Student: The target is a MoaD family protein from Candidatus Bathyarchaeota: MSLMRVEVKYYAMIREATGRRVETLEVPEGSSVDDLLGLLVGMYKEGLSNFIYDEEKRVRDYLSFMLNGLNVYSLKGMSTPLRDGDVFAILPPVGGG
The starting binder is: MKVEEVLGLKMTIEVEEESEDEFAFVFRFYKGKQQLLELFLFVEDIEDVFMNPYALSGITEEDIEELKKFVRERGKEELEEYLKRR

Predicted complex (target, then binder):
């Protein structure tokens, strides 16, 4: 099974929940944004999951997920495939309107 | 909120604050009443420009790169000005 490296950046309250500004993770080739998010929640437990998911286990719609600076909603959303060297960011409510 | 024209588009600049040390500069670009995209930066990492596209018809990839370049430079100016007011 091939692994690929993805950089993850944390901002605002997400940074506080993880205690990190950035980290590099290895994920299986073929992983999606959703798979990465699940991995992160597994690593940081309720400290992170309470910010990411609502009570019905749905991703909170006020968060933004950026892949290489571009909001994933313009790609395939949470199903967007990751590539080796991608930079993923989880952003608090900013912009929109 | 500031209103200017950049590359023939109407641009607005706003500050969105989470706290004293956690805020972002949001640049919104319009053609008429249609919002085309947002570009934004966070104070803690002012070099990284994030993009929310809405309606990019009629805007080339080169136009987008020029807007990102402008926003990166202008964002540093906005941060400097903002810090002087605090």

Tutor: Every structure and effect on binding here is a model's prediction, with no assay behind it.

Student: In the first trial, does the binder bind better with Glu16→Arg and Asn52→His? Glu16 rests on the target's Val94 and hydrogen-bonds to its Gly95 backbone, while Asn52 hydrogen-bonds to its Asn71.

Tutor: No, it is predicted to bind far worse. No reliable complex emerges. Reversing a charge or adding a ring could disrupt those bonds, but either swap might be responsible.

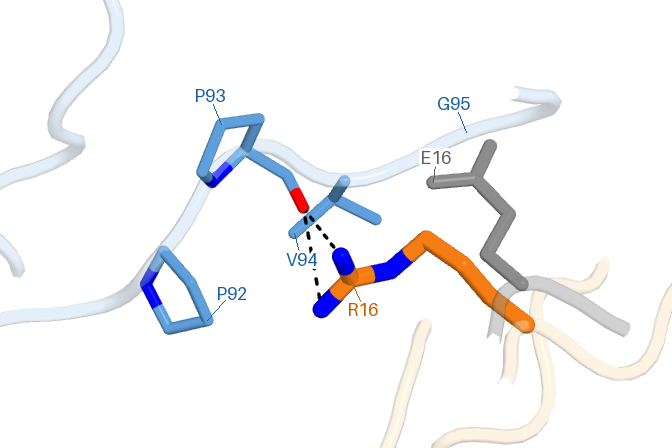
Glu16→Arg near target Val94 and Gly95, with the old side chain gray, the new one orange and target residues blue. In every panel, a dashed line is a polar contact in that particular model; the text follows the consensus of the predictions, so the two can differ.

Student: Would Asp45→Phe with Pro53→Met hurt the grip? Asp45 salt-bridges target Lys9 and hydrogen-bonds to Tyr11. Pro53 nestles against target Leu70, Tyr73 and Ser74, its backbone bonding to Tyr73.

Tutor: Yes, predicted binding weakens sharply. Phe45 lies against target Tyr11 and Arg21 but cannot make aspartate's polar bonds, and Met53 only grazes Ser74. Both losses may matter.

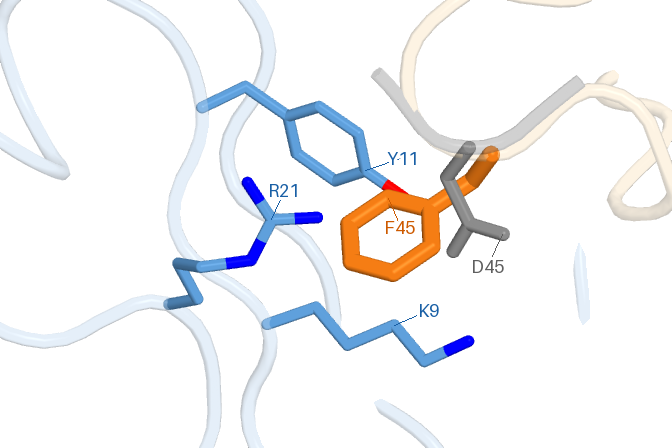
Asp45→Phe with target Lys9, Tyr11 and Arg21.

Student: What happens to affinity with Phe42→Tyr and Asp48→Glu? Phe42 contacts target Tyr11, Leu91, Pro92 and Val94, and Asp48 pairs with Lys9.

Tutor: Predicted affinity falls. Glu48 keeps the salt bridge, but Tyr42 loses Pro92 and Val94. Its hydroxyl may suit that greasy patch poorly, though neither swap is tried alone.

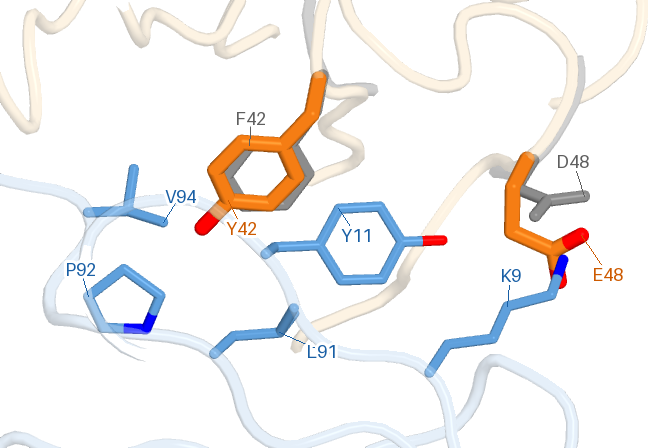
Phe42→Tyr and Asp48→Glu with target Lys9, Tyr11, Leu91, Pro92 and Val94.

Student: Could you check whether Pro53→Ser alone, against target Leu70, Tyr73 and Ser74, makes a stronger partner?

Tutor: No, a much weaker one is predicted. Serine hydrogen-bonds to Ser74, which apparently cannot repay the lost packing and backbone bond to Tyr73.

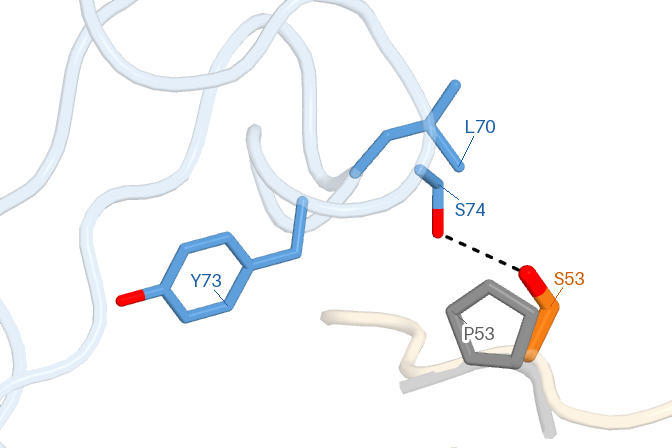
Pro53→Ser with target Leu70, Tyr73 and Ser74.

Student: Quick check on Pro53→Phe, at that same patch: gain, loss, or wash?

Tutor: A large predicted loss. Phenylalanine merely brushes target Leu70 and Ser74. Since neither small polar nor large greasy replacements serve, proline's compact ring and constrained backbone probably provide the fit.

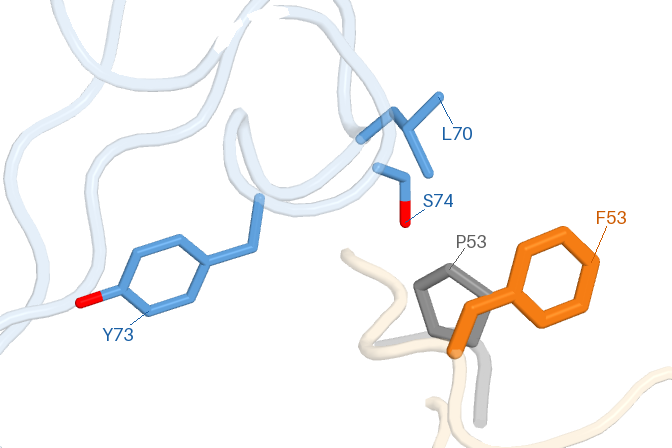
Pro53→Phe with target Leu70, Tyr73 and Ser74.

Student: Is Glu22→Val with Glu38→His expected to enhance or reduce affinity? Glu22 touches target Ala12, near the like-charged target Glu16. Glu38 lies on Gly95 and hydrogen-bonds to the Gly96 backbone.

Tutor: Expected to do neither. Val22 keeps Ala12 and removes the repulsion, while His38 keeps Gly95 but drops the bond. Binder Arg28 now bonds to Gly95, and Asp45 trades target Lys9 for Arg15, so the changes may cancel.

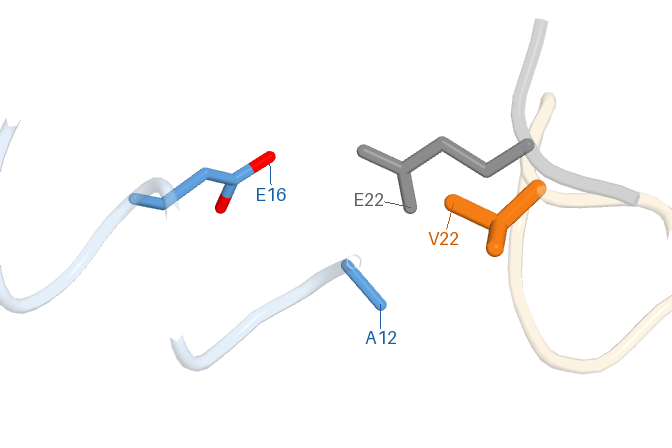
Glu22→Val with target Ala12 and Glu16.

Student: Does the binder bind better with Ala24→Val? Ala24 hardly reaches target Val94.

Tutor: No, about the same in the prediction. Valine also only skims Val94, so its extra bulk seems to bury little.

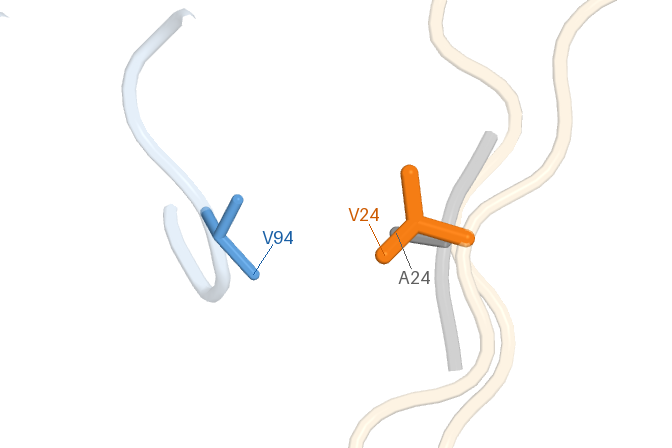
Ala24→Val with target Val94.

Student: Would Glu17→Lys hurt the grip? Glu17 has no lasting contact with the target.

Tutor: No, predicted binding holds steady. Lysine makes none either, which probably explains why reversing the charge matters so little.

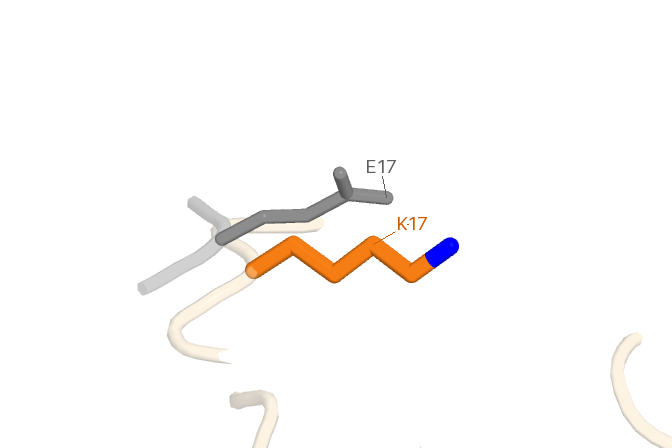
Glu17→Lys, with no target residue near enough to draw.

Student: What happens to affinity with Phe50→Tyr? Phe50 sits among target Tyr11, Met66, Gly69, Ala89 and Leu91.

Tutor: Predicted affinity rises, and this becomes the current lead. Tyrosine keeps all that packing and adds a hydrogen bond to Tyr11. The ring likely fills the hydrophobic site while the hydroxyl finds a partner at its edge.

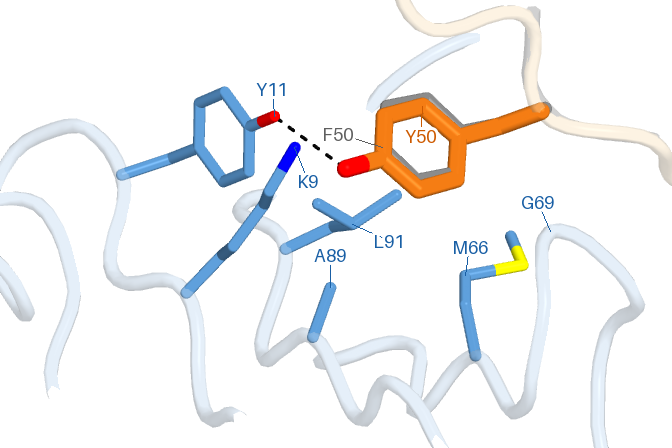
Phe50→Tyr with target Tyr11, Met66, Gly69, Ala89 and Leu91.

Student: Does adding Asn52→Gln give the target a stronger partner? Asn52 hydrogen-bonds to target Asn71.

Tutor: No, a far weaker one, as modelled. Glutamine still bonds to Asn71, but neighbouring Pro53 loses its packing and backbone bond with target Tyr73. The longer side chain may push this stretch out of place.

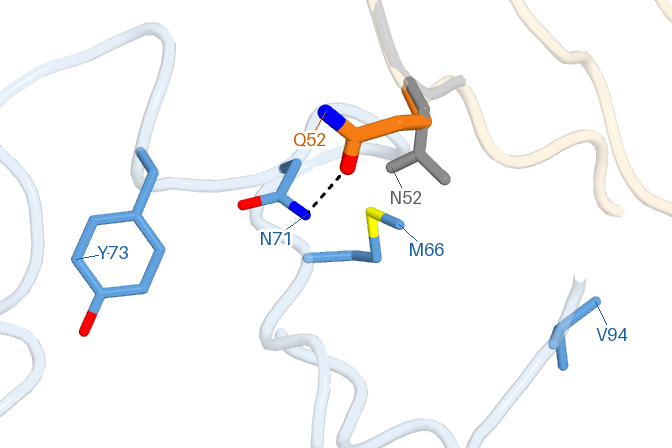
Asn52→Gln with target Asn71 and Tyr73.

Student: Glu44→Ser with Asp48→Ala: gain, loss, or wash? In the current lead, Glu44 touches target Tyr11 and salt-bridges Arg15, while Asp48 pairs with Lys9.

Tutor: A predicted gain, and both swaps carry forward. Ser44 hydrogen-bonds to Arg15, Ala48 scarcely meets Lys9 and Tyr11, and binder Glu18 settles onto target Pro92 and Val94. Smaller loop residues may let the binder seat better despite the lost salt bridges, but neither swap can take sole credit.

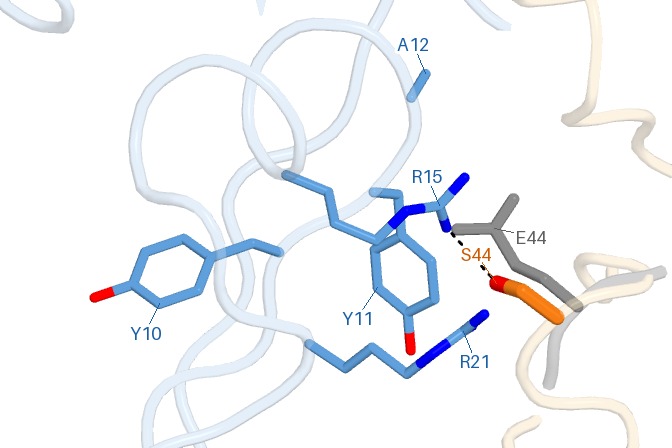
Glu44→Ser with target Tyr11, Arg15 and Arg21.

Student: Is Phe40→Ile expected to enhance or reduce affinity? Phe40 lies against target Met66, Leu91 and Val94.

Tutor: Expected to enhance it, so Ile40 joins the current lead. It keeps only Val94, and binder Phe42 loses that residue, while binder Val26 gains target Gly95. Isoleucine suits a strand, but the contacts don't really explain the improvement.

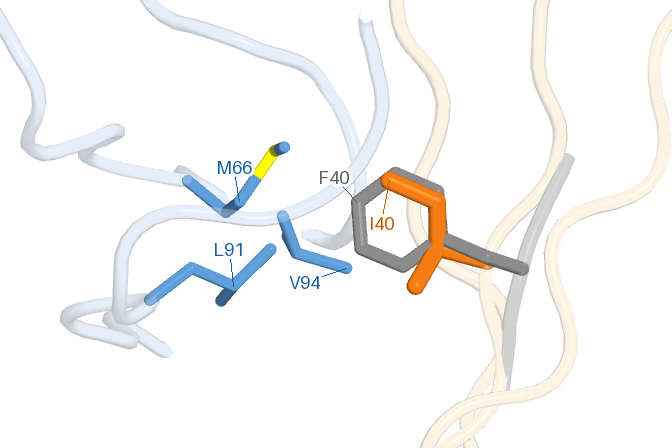
Phe40→Ile with target Met66, Leu91 and Val94.

Student: Does the binder bind better with Tyr50→Ile? Tyr50 hydrogen-bonds to target Tyr11 and also covers Met66, Gly69, Ala89 and Leu91.

Tutor: No, far worse by prediction. Isoleucine touches Tyr11, Met66 and Leu91 but loses Gly69, Ala89 and the hydrogen bond. This site seems to need an aromatic ring's reach.

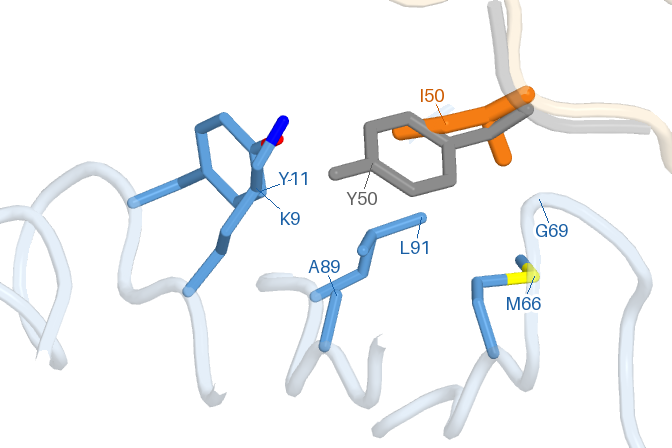
Tyr50→Ile with target Tyr11, Met66, Gly69, Ala89 and Leu91.

Student: Would Val3→Ile with Ser19→Thr hurt the grip? Val3 makes no steady target contact, and Ser19 touches target Ala12.

Tutor: No, binding is expected to hold. Ile3 stays clear and Thr19 keeps Ala12, so the interface hardly changes.

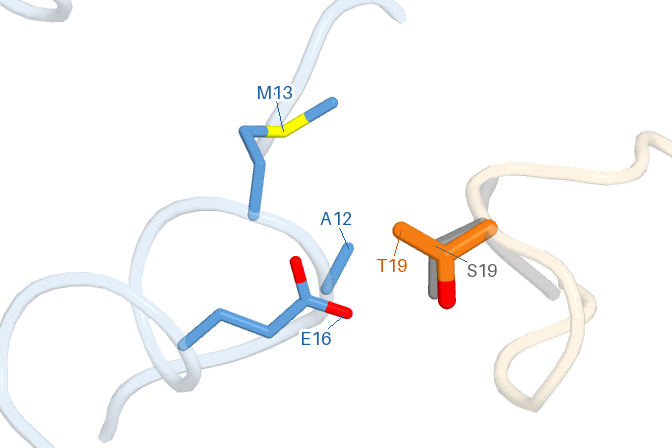
Ser19→Thr with target Ala12, Met13 and Glu16.

Student: What happens to affinity when Ser19→Thr, beside target Ala12, comes with Glu17→Arg, away from the target?

Tutor: Computed affinity holds steady. Arg17 finds no lasting partner. Thr19 now also reaches target Met13, apparently too marginally to help.

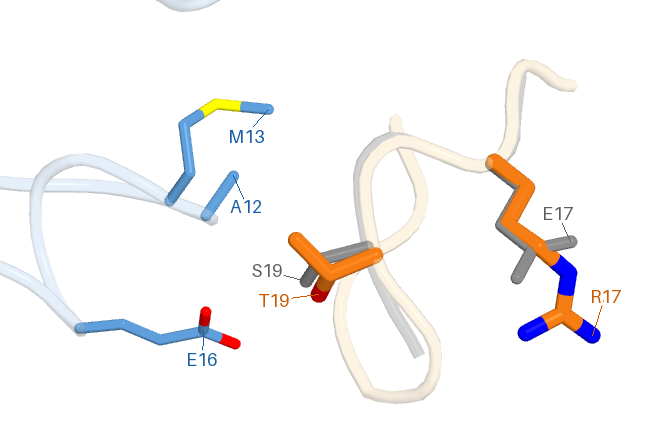
Ser19→Thr and Glu17→Arg with target Ala12 and Met13.

Student: Do Arg28→Val and Phe42→Gln make a stronger partner? Arg28 skims the target's tail, Gly95 to Gly97, and Phe42 now presses on Tyr11, Leu91 and Pro92.

Tutor: No, a much weaker one is predicted, with no dependable placement on the target. Putting a polar amide on that hydrophobic patch is the likelier cause, though Val28 may contribute.

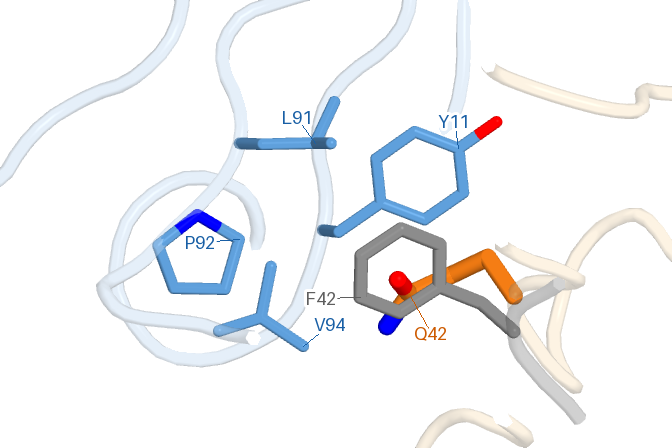
Phe42→Gln, overlaid on the earlier design's pose, with target Tyr11, Leu91 and Pro92.

Student: And Met51→Arg: gain, loss, or wash? Met51's backbone hydrogen-bonds to the backbones of target Gly69 and Asn71.

Tutor: A large predicted loss, again without a trustworthy complex. Arginine could make the same backbone bonds, so they don't explain it. Perhaps a charged side chain disturbs the strand that presents them.

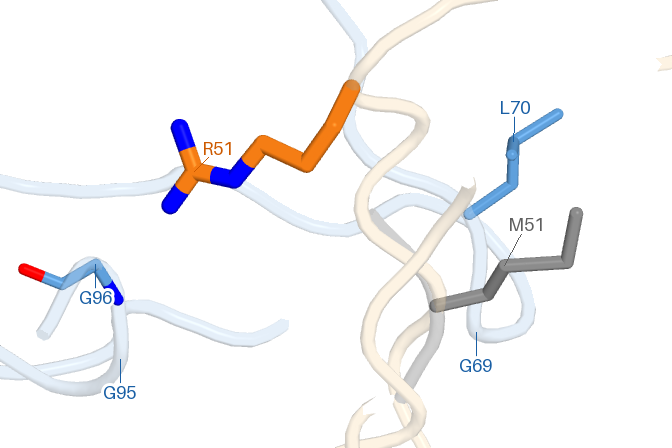
Met51→Arg, overlaid on the earlier design's pose, with target Gly69 and Leu70.

Student: Is Glu18→Leu with Ser19→Thr expected to enhance or reduce affinity? Glu18 lies on target Pro92 and Val94, and Ser19 on Ala12.

Tutor: Expected to do neither. Leu18 moves to Ala12, and Thr19 touches Ala12 and Met13. One modest patch of packing seems to replace another.

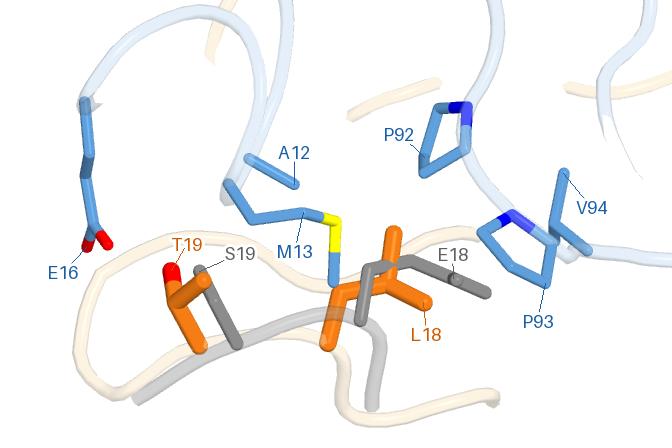
Glu18→Leu and Ser19→Thr with target Ala12, Met13, Pro92 and Val94.

Student: Does the binder bind better with Ser19→Asn and Arg28→Gln? Ser19 meets target Ala12, and Arg28 grazes the glycine tail.

Tutor: No, predicted binding is about the same. Asn19 keeps Ala12 and hydrogen-bonds to target Glu16, while Gln28 only brushes Gly96. Binder Glu22 loses its bond to the Ala12 backbone, possibly offsetting the new one.

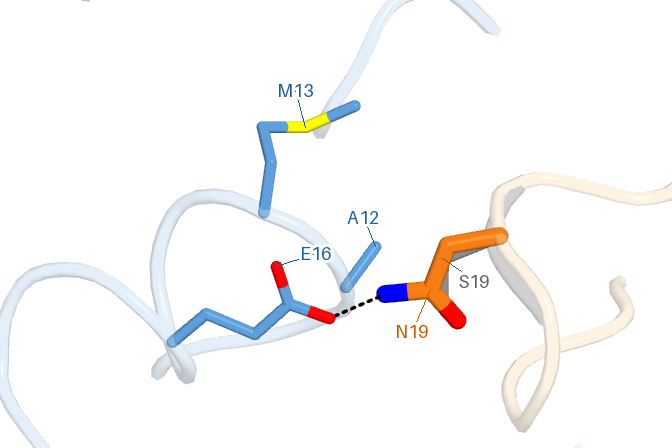
Ser19→Asn with target Ala12, Met13 and Glu16.

Student: Which design comes out best overall?

Tutor: The one carrying Phe40→Ile, Glu44→Ser, Asp48→Ala and Phe50→Tyr. It is predicted to bind far better than the start, with a confidently modelled interface.
Its sequence is: MKVEEVLGLKMTIEVEEESEDEFAFVFRFYKGKQQLLELILFVSDIEAVYMNPYALSGITEEDIEELKKFVRERGKEELEEYLKRR

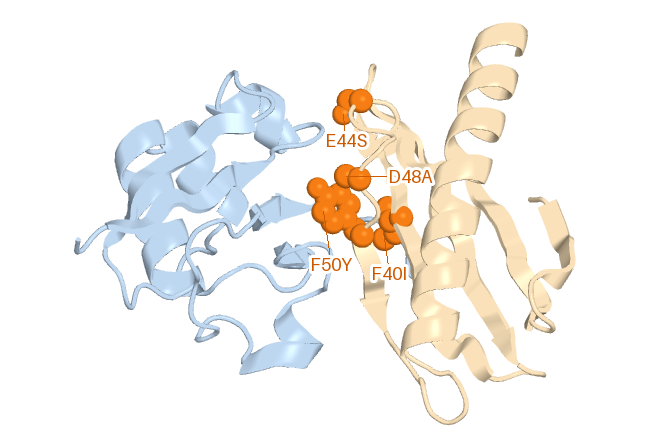
The final complex, with the target pale blue, the binder pale orange and the changed side chains as orange spheres.

Student: So what does this target want from a binder?

Tutor: The predictions favor an intact strand from binder positions 50 to 53. That means an aromatic at 50, preferably tyrosine to bond with target Tyr11, Met51 pairing its backbone with Gly69 and Asn71, short Asn52 bonding to Asn71, and Pro53 against Leu70 and Tyr73. They also favor isoleucine over phenylalanine at 40, beside target Val94, and the small pair Ser44 and Ala48.

On less direct evidence, since these only change in pairs, they favor keeping binder Phe42 on the hydrophobic patch around target Leu91, Asp45 facing Lys9 and Tyr11, and Glu16 at the Gly95 backbone. Binder positions 3, 17, 18, 19, 22, 24 and 38 tolerate the swaps tried, without benefit. Avoid losing the ring at 50, putting arginine at 51, lengthening 52 or replacing Pro53, and be wary of polar groups at 42.